Nanobody design review: a DUF6086 family protein

The site on this DUF6086 family protein, from an unclassified Undibacterium, posed a mixed chemical problem. Its strands and loops placed acidic and polar groups beside nonpolar side chains, so a binder had to cover greasy surface while making up for the water it displaced from the rest.

Target sequence, possibly one domain of the protein: MGYWIGIGDKSIWQPSLTIGKLFIAQIRVMENVLKLESGFVEQASDMFDIHEDQLNVFIAKLCEFQTESRHVVLKSQLLPTLAIMIELFKRVNSGNFEKLLVSEELLAISAEVSKSMPS

Starting nanobody: QVQLQESGGGLVQAGGSLRLSCAASGSISNIYLMGWYRQAPGKEREFVAGILRNRRAFYADSVKGRFTISRDNAKNTVYLQMNSLKPEDTAVYYCAVALRYNPRPKYVSEEAYDYWGQGTQVTVSS

Backbone model:
């Protein structure tokens, strides 16, 4: 039994326990750095809801940082987590996905990780 | 407009099992969230288990692995199978439901639930 990430009773992503713990921990660190709520809200143990309005703002800000920054370390630190967030955002709000500022590198990594992200 | 009727409580020895049921009736067609809470003497009421309309279940850490929640959507009934009971499971158990999805309250928060049962006593003797 792993993590469950969804909207209401719709499953969006069911990572393993280890992957889910790591992902959420990374999200919480980024929330603290940006002083923004991410939209990943714990509903019960290992069960999270995606609040789209919060996620939209949060992911847009991270994409701007990743794409526009000249700091190699910052760009590198954001890529793994943001690649996963890109795929989750596509699953919950494909209409607004095209408005995101997404680098070619980020798109490539997101496409690869998406192959291993069961709903 | 919704009435909850609990059954299945009682006295059991430690290590034993009980199965609780709660049937919802009234002007309802589909219940989004059903759950169980409990309140031991001198303690605050606490979340035990919940289950969504799609049957995704979730549990308090203290009961995980021992309790199983399930639901019959056709009967608007939620069940709690309680195995390996301990004296600390002694409490009044309450059924609760939410009719519609609400993104703001956590499912483990009492605010997530619209209707509550009267409670059924579970007593686990040593």
């Amino acid at each position: 039994m792993g993590y469950w990430i969804g909207i209401g009773d719709k499953s969006i992503w069911q990572p393993s326990l280890t992957i889910g713990k790591l992902f959420i921990a990374q999200i919480r660190v980024m929330e603290n750095v940006l002083k923004l709520e991410s939209g990943f809200v714990e509903q019960a143990s290992d069960m999270f809801d995606i609040h789209e309005d919060q996620l939209n703002v949060f992911i847009a800000k991270l994409c701007e940082f990743q794409t526009e920054s000249r700091h190699v370390v910052l760009k590198s630190q954001l890529l793994p987590t943001l690649a996963i967030m890109i795929e989750l955002f596509k699953r919950v709000n494909s209409g607004n996905f095209e408005k995101l500022l997404v680098s070619e590198e980020l798109l490539a990594i997101s496409a690869e990780v998406s192959k291993s992200m069961p709903s | 407009q919704v009435q909850l009727q609990e059954s299945g409580g009682g006295l059991v020895q430690a290590g034993g099992s009980l199965r609780l049921s709660c049937a919802a009736s009234g002007s309802i067609s589909n219940i989004y969230l059903m759950g169980w809470y409990r309140q031991a003497p001198g303690k605050e009421r606490e979340f035990v288990a919940g289950i969504l309309r799609n049957r995704r279940a979730f549990y308090a850490d203290s009961v995980k692995g021992r309790f199983t929640i399930s639901r019959d959507n056709a009967k608007n009934t939620v069940y709690l199978q309680m195995n390996s009971l301990k004296p600390e499971d002694t409490a009044v158990y309450y059924c609760a439901v939410a009719l519609r999805y609400n993104p703001r309250p956590k499912y483990v928060s009492e605010e997530a639930y619209d209707y509550w049962g009267q409670g059924t006593q579970v007593t686990v003797s040593s």

All structures here, and all gains, losses and neutral effects, were computational estimates rather than measurements. Residues were numbered sequentially along each chain, without an antibody numbering scheme. Each variant was made from and compared with the parent sequence, meaning the best design up to that point.

1. Y101→R changed a CDR3 tyrosine that lay against target G8 and hydrogen-bonded to target D49. Our model estimated that the change boosted binding, and it was carried forward. The arginine stayed against target G8, formed a salt bridge with target D49 and hydrogen-bonded to the backbone of target I50. Elsewhere, binder L52 gained contact with target W4 and binder R53 settled against target D9, while hydrogen bonds from binder Y32 to the target D9 backbone and between the backbones of binder Y107 and target Q43 were lost. Pairing a positive charge with the aspartate probably outweighed those losses.

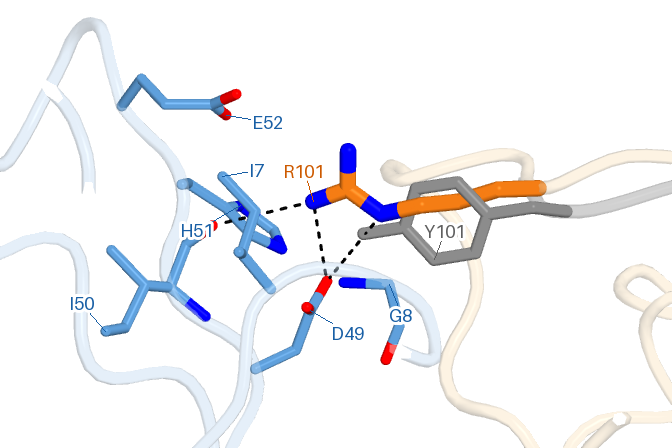
Y101→R near target G8, D49 and I50, with the old side chain in gray, the new one in orange and target residues in blue. Here and below, any dashes link polar atoms that lie close in one sampled model; the text counts only contacts that most of the models share.

2. Y107→T replaced a CDR3 tyrosine that rested on target Q43 and M47 and hydrogen-bonded to that glutamine through its own backbone. The prediction marked this variant as probably a worse binder, so the tyrosine stayed. The threonine could not be placed reliably, but a short, branched side chain plausibly failed to cover the surface that the ring had spanned.

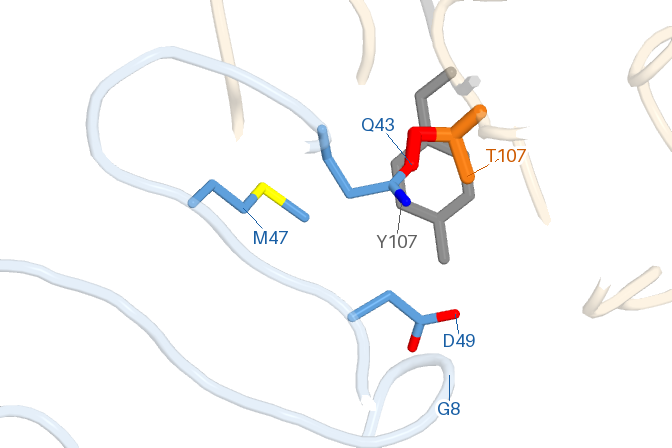
Y107→T, with target G8, Q43, M47 and D49.

3. N54→Y altered a CDR2 asparagine that touched target D9 and hydrogen-bonded to its backbone. In terms of predicted binding, this was a step backward from the parent sequence, and it was dropped. The tyrosine still touched target D9 but lacked the hydrogen bond. That loss apparently cost more than was gained from a new salt bridge between binder R56 and target D46.

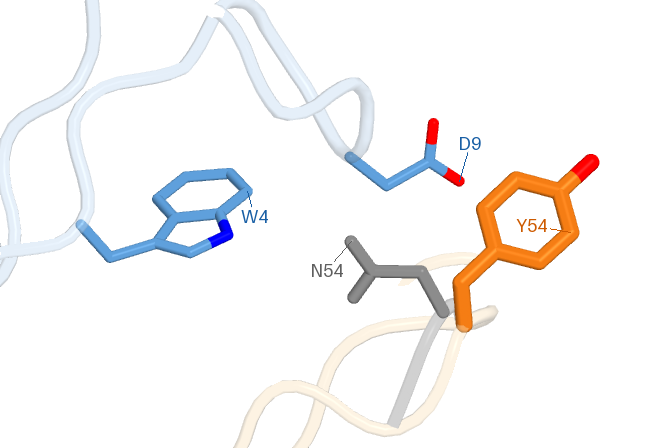
N54→Y beside target W4 and D9.

4. Y32→H changed a CDR1 tyrosine that covered target G8 and D9 and, in this parent sequence, hydrogen-bonded to the glycine's backbone. Against this target, the variant was modelled as a far worse binder, and it was discarded. No dependable placement emerged for the histidine. Its smaller, more polar ring may have been a poor cover for the backbone exposed at the glycine.

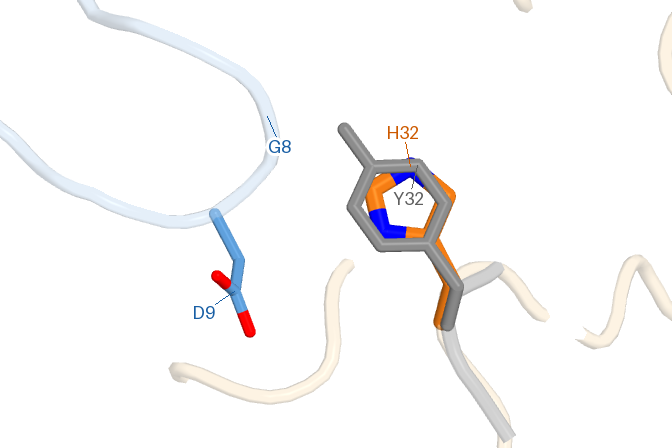
Y32→H beside target G8 and D9.

5. R56→W replaced a CDR2 arginine that leaned on target W4. The computed result was a neutral change, and the parent sequence stood. The tryptophan reached target W4, Q14 and M47, while binder K106 gained contact with target Q43 and binder Y107 recovered its backbone-to-backbone hydrogen bond there. The contacts did not explain why this broader interface brought no gain.

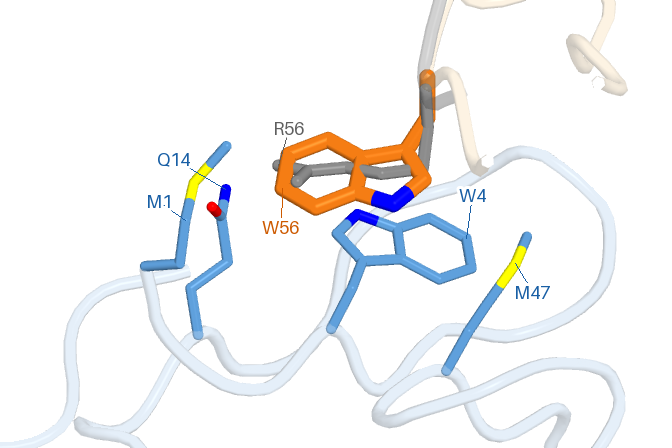
R56→W, with target M1, W4, Q14 and M47.

6. F58→Y added a hydroxyl to a CDR2 ring seated on target A44 and M47. Our model estimated that this diminished binding, so phenylalanine was retained. The tyrosine touched the same residues, but binder L52 lost contact with target D9. The hydroxyl found no hydrogen-bond partner on the target and may have been costly to accommodate beside this nonpolar patch.

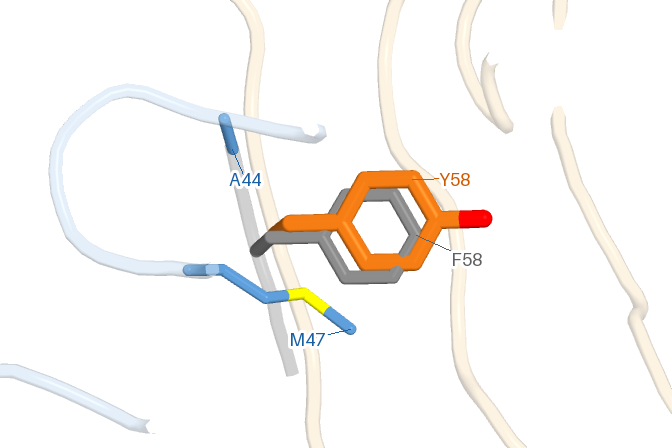
F58→Y beside target A44 and M47.

7. P105→W replaced a CDR3 proline that only grazed target Q43. The prediction marked it as probably a neutral change, and it was not adopted. The tryptophan likewise only brushed that glutamine, suggesting that the position lay too far toward the edge for extra bulk to help.

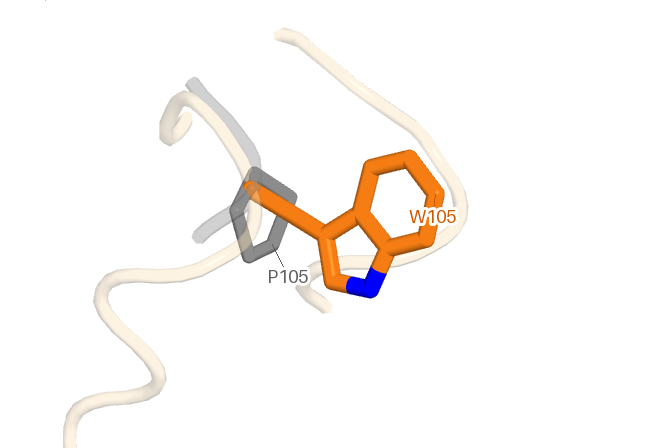
P105→W, with no target residue close enough to be drawn.

8. Y32→F removed the hydroxyl from the CDR1 tyrosine that covered target G8 and D9 and hydrogen-bonded to the glycine's backbone. In terms of predicted binding, this was an improvement over the parent sequence, and it was kept. The phenylalanine covered the same residues without the hydrogen bond. Taken with the histidine variant, this suggested that a nonpolar ring was what mattered, and that the hydroxyl's bond had not repaid the cost of shedding water.

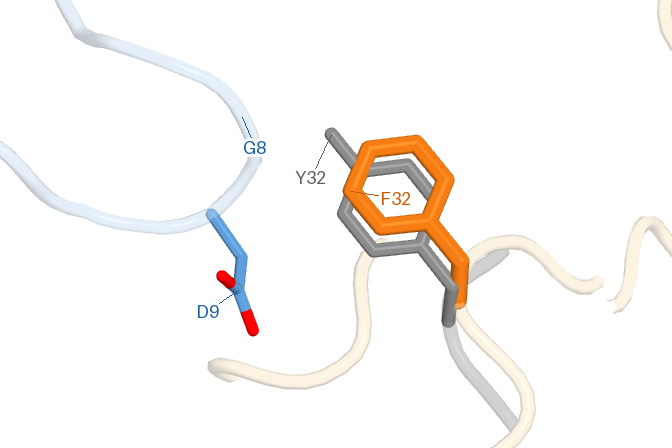
Y32→F beside target G8 and D9.

9. N54→H changed the CDR2 asparagine that lay against target D9 and bonded to its backbone. The variant was predicted to bind the target less well than the parent sequence, so asparagine stayed. The histidine still touched target D9, but hydrogen-bonded to its side chain instead. As with tyrosine here, losing the bond to the backbone was the likely cost.

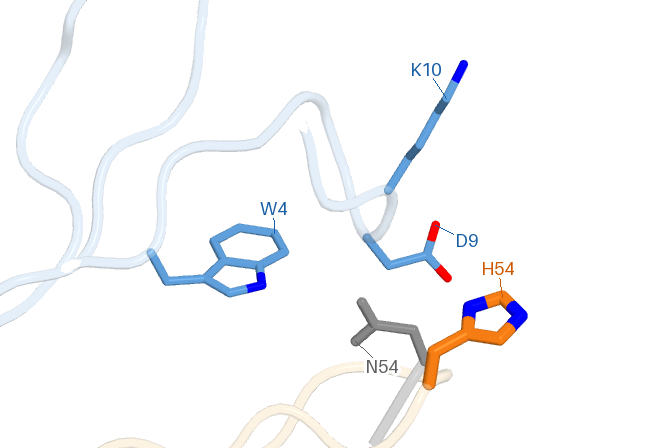
N54→H, with target W4, D9 and K10.

10. R56→Y replaced the CDR2 arginine resting on target W4. The computed result was an improvement, and the change joined the parent sequence. The tyrosine lay against both target W4 and M47, whose indole and thioether groups generally suit an aromatic neighbor. Since tryptophan had reached both without benefit, the gain probably depended on the size or fit of the tyrosine ring.

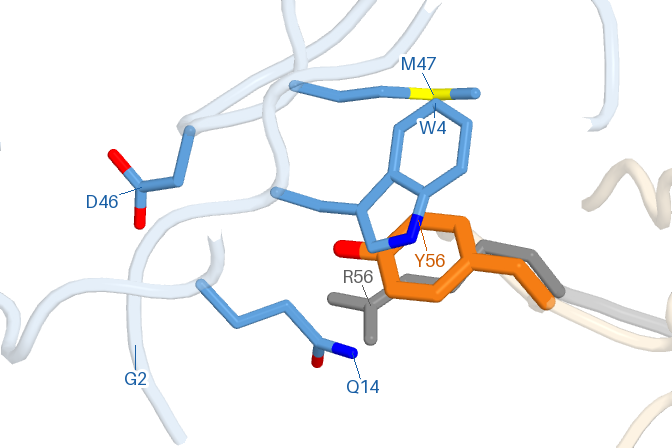
R56→Y, with target W4, Q14, D46 and M47.

11. L52→Q put a polar amide in place of a CDR2 leucine nestled among target W4, D9 and M47. Our model estimated that this greatly diminished binding, and leucine was retained. The glutamine kept contact only with target M47. The leucine had probably filled a largely nonpolar space in which an amide could not satisfy its hydrogen bonds.

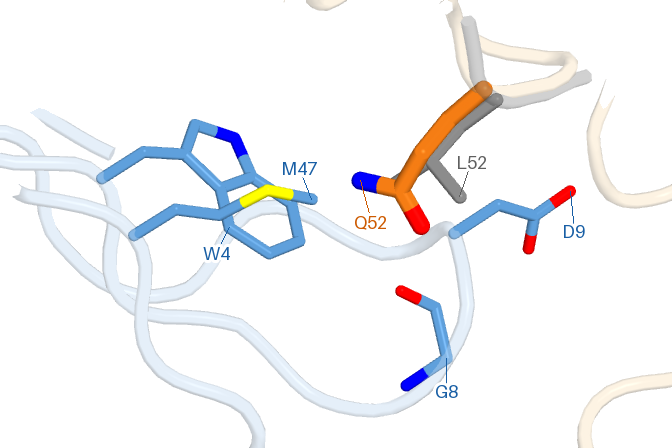
L52→Q among target W4, G8, D9 and M47.

12. K106→A trimmed a CDR3 lysine that made only glancing contact with target E42 and Q43. The prediction marked this as probably neutral, leaving the parent sequence unchanged. The alanine sat against target Q43. The lysine's charge had apparently contributed little, despite the nearby glutamate.

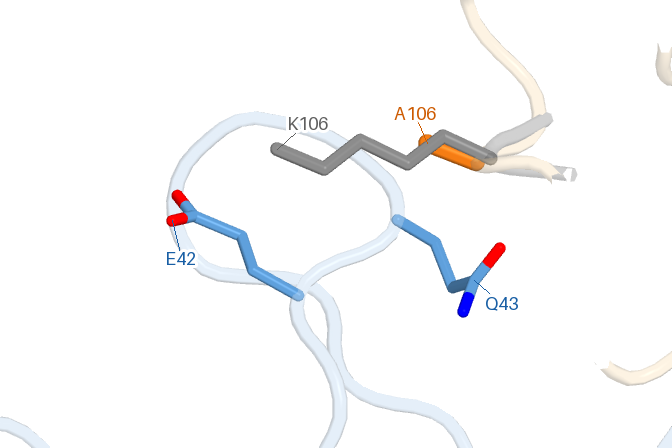
K106→A beside target E42 and Q43.

13. R100→S, P103→L and K106→A were made together in CDR3. The arginine had no persistent target contact, the proline touched target H51 and hydrogen-bonded to it through its own backbone, and the lysine skimmed target E42 and Q43. In terms of predicted binding, the combination improved on the parent sequence, and all three changes were carried forward. The serine also lacked a lasting contact, the leucine lay on target H51 without the hydrogen bond, and the alanine met target Q43. Binder V108 gained a backbone-to-backbone hydrogen bond with that glutamine, so the loop may have settled more favorably. K106→A had been neutral alone and the others were not tested separately, so no single change could be credited.

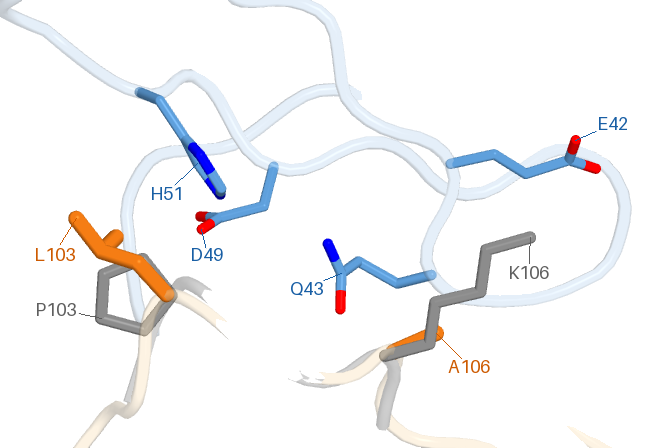
P103→L and K106→A, with target E42, Q43, D49 and H51.

14. F32→D exchanged the CDR1 ring covering target G8 and D9 for a short acid. The variant was modelled as a far worse binder than the parent sequence and was discarded. The aspartate's position could not be predicted with confidence. It presumably gave up the nonpolar cover while bringing a repelling charge toward target D9.

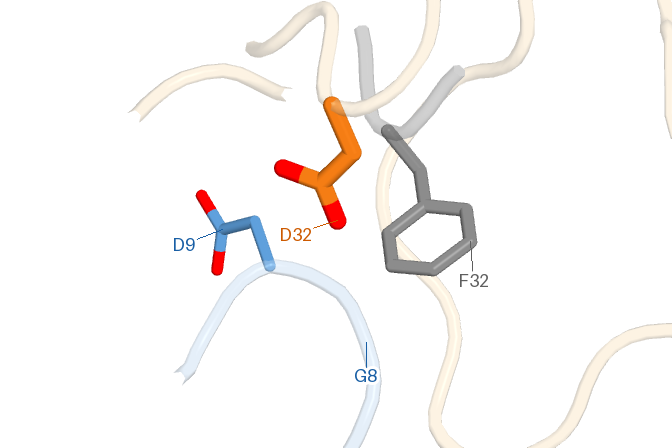
F32→D beside target G8 and D9.

15. R101→I replaced the CDR3 arginine that touched target G8, paired with target D49 and hydrogen-bonded to the backbone of target I50. The computed result was a large setback, so arginine stayed. The isoleucine kept only the contact with target G8. The predicted order of arginine, then tyrosine, then isoleucine suggested that this position rewarded a long side chain able to bond with the aspartate, preferably with an opposite charge.

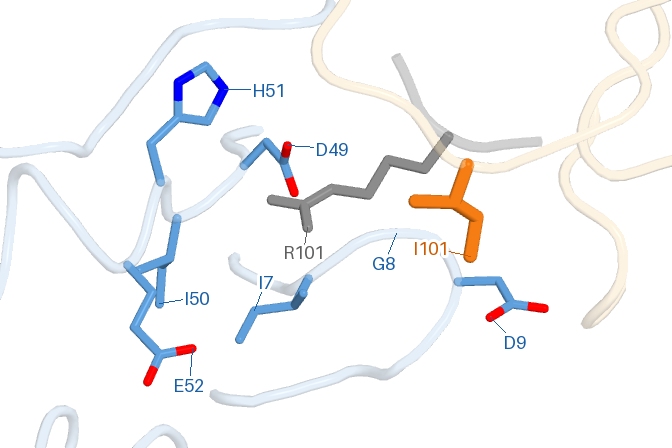
R101→I, with target G8, D9, D49, I50 and H51.

The best design overall was variant 13, carrying Y32→F, R56→Y, R100→S, Y101→R, P103→L and K106→A. It was predicted to bind far better than the starting nanobody, and its interface was modelled with confidence.

Final nanobody: QVQLQESGGGLVQAGGSLRLSCAASGSISNIFLMGWYRQAPGKEREFVAGILRNRYAFYADSVKGRFTISRDNAKNTVYLQMNSLKPEDTAVYYCAVALSRNLRPAYVSEEAYDYWGQGTQVTVSS

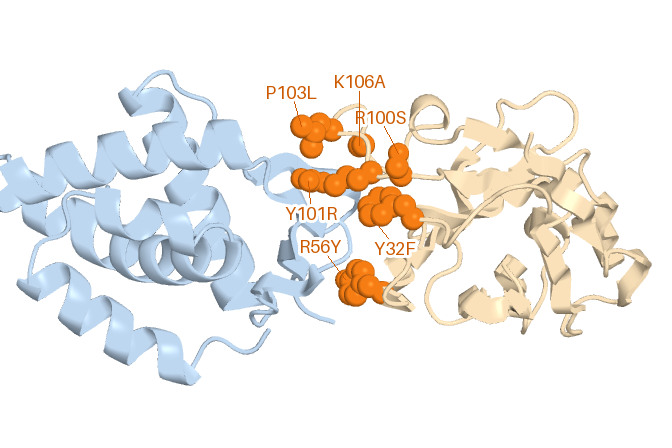
The whole final complex, with the target in pale blue, the binder in pale orange and side chains that differ from the start as orange spheres.

For this target, the predictions favored nonpolar packing flanked by specific polar bonds. The packing called for a hydroxyl-free ring at binder position 32 over target G8 and D9, and for binder L52, Y56, F58 and Y107 around target W4, A44 and M47. The polar bonds came from a long cation at binder position 101, facing target D49, and a small amide at binder position 54, reaching the target D9 backbone. The final model also paired binder R53 with target D9 and bonded the backbones of binder Y107 and V108 to target Q43, although no variant isolated those bonds.

The predictions argued against histidine or an acid at binder position 32, a polar amide at 52, rings at 54, an added hydroxyl at 58, a purely nonpolar side chain at 101 and a short one at 107. Binder positions 105 and 106 tolerated the changes tried, and tryptophan's extra bulk at 56 or 105 brought no expected gain.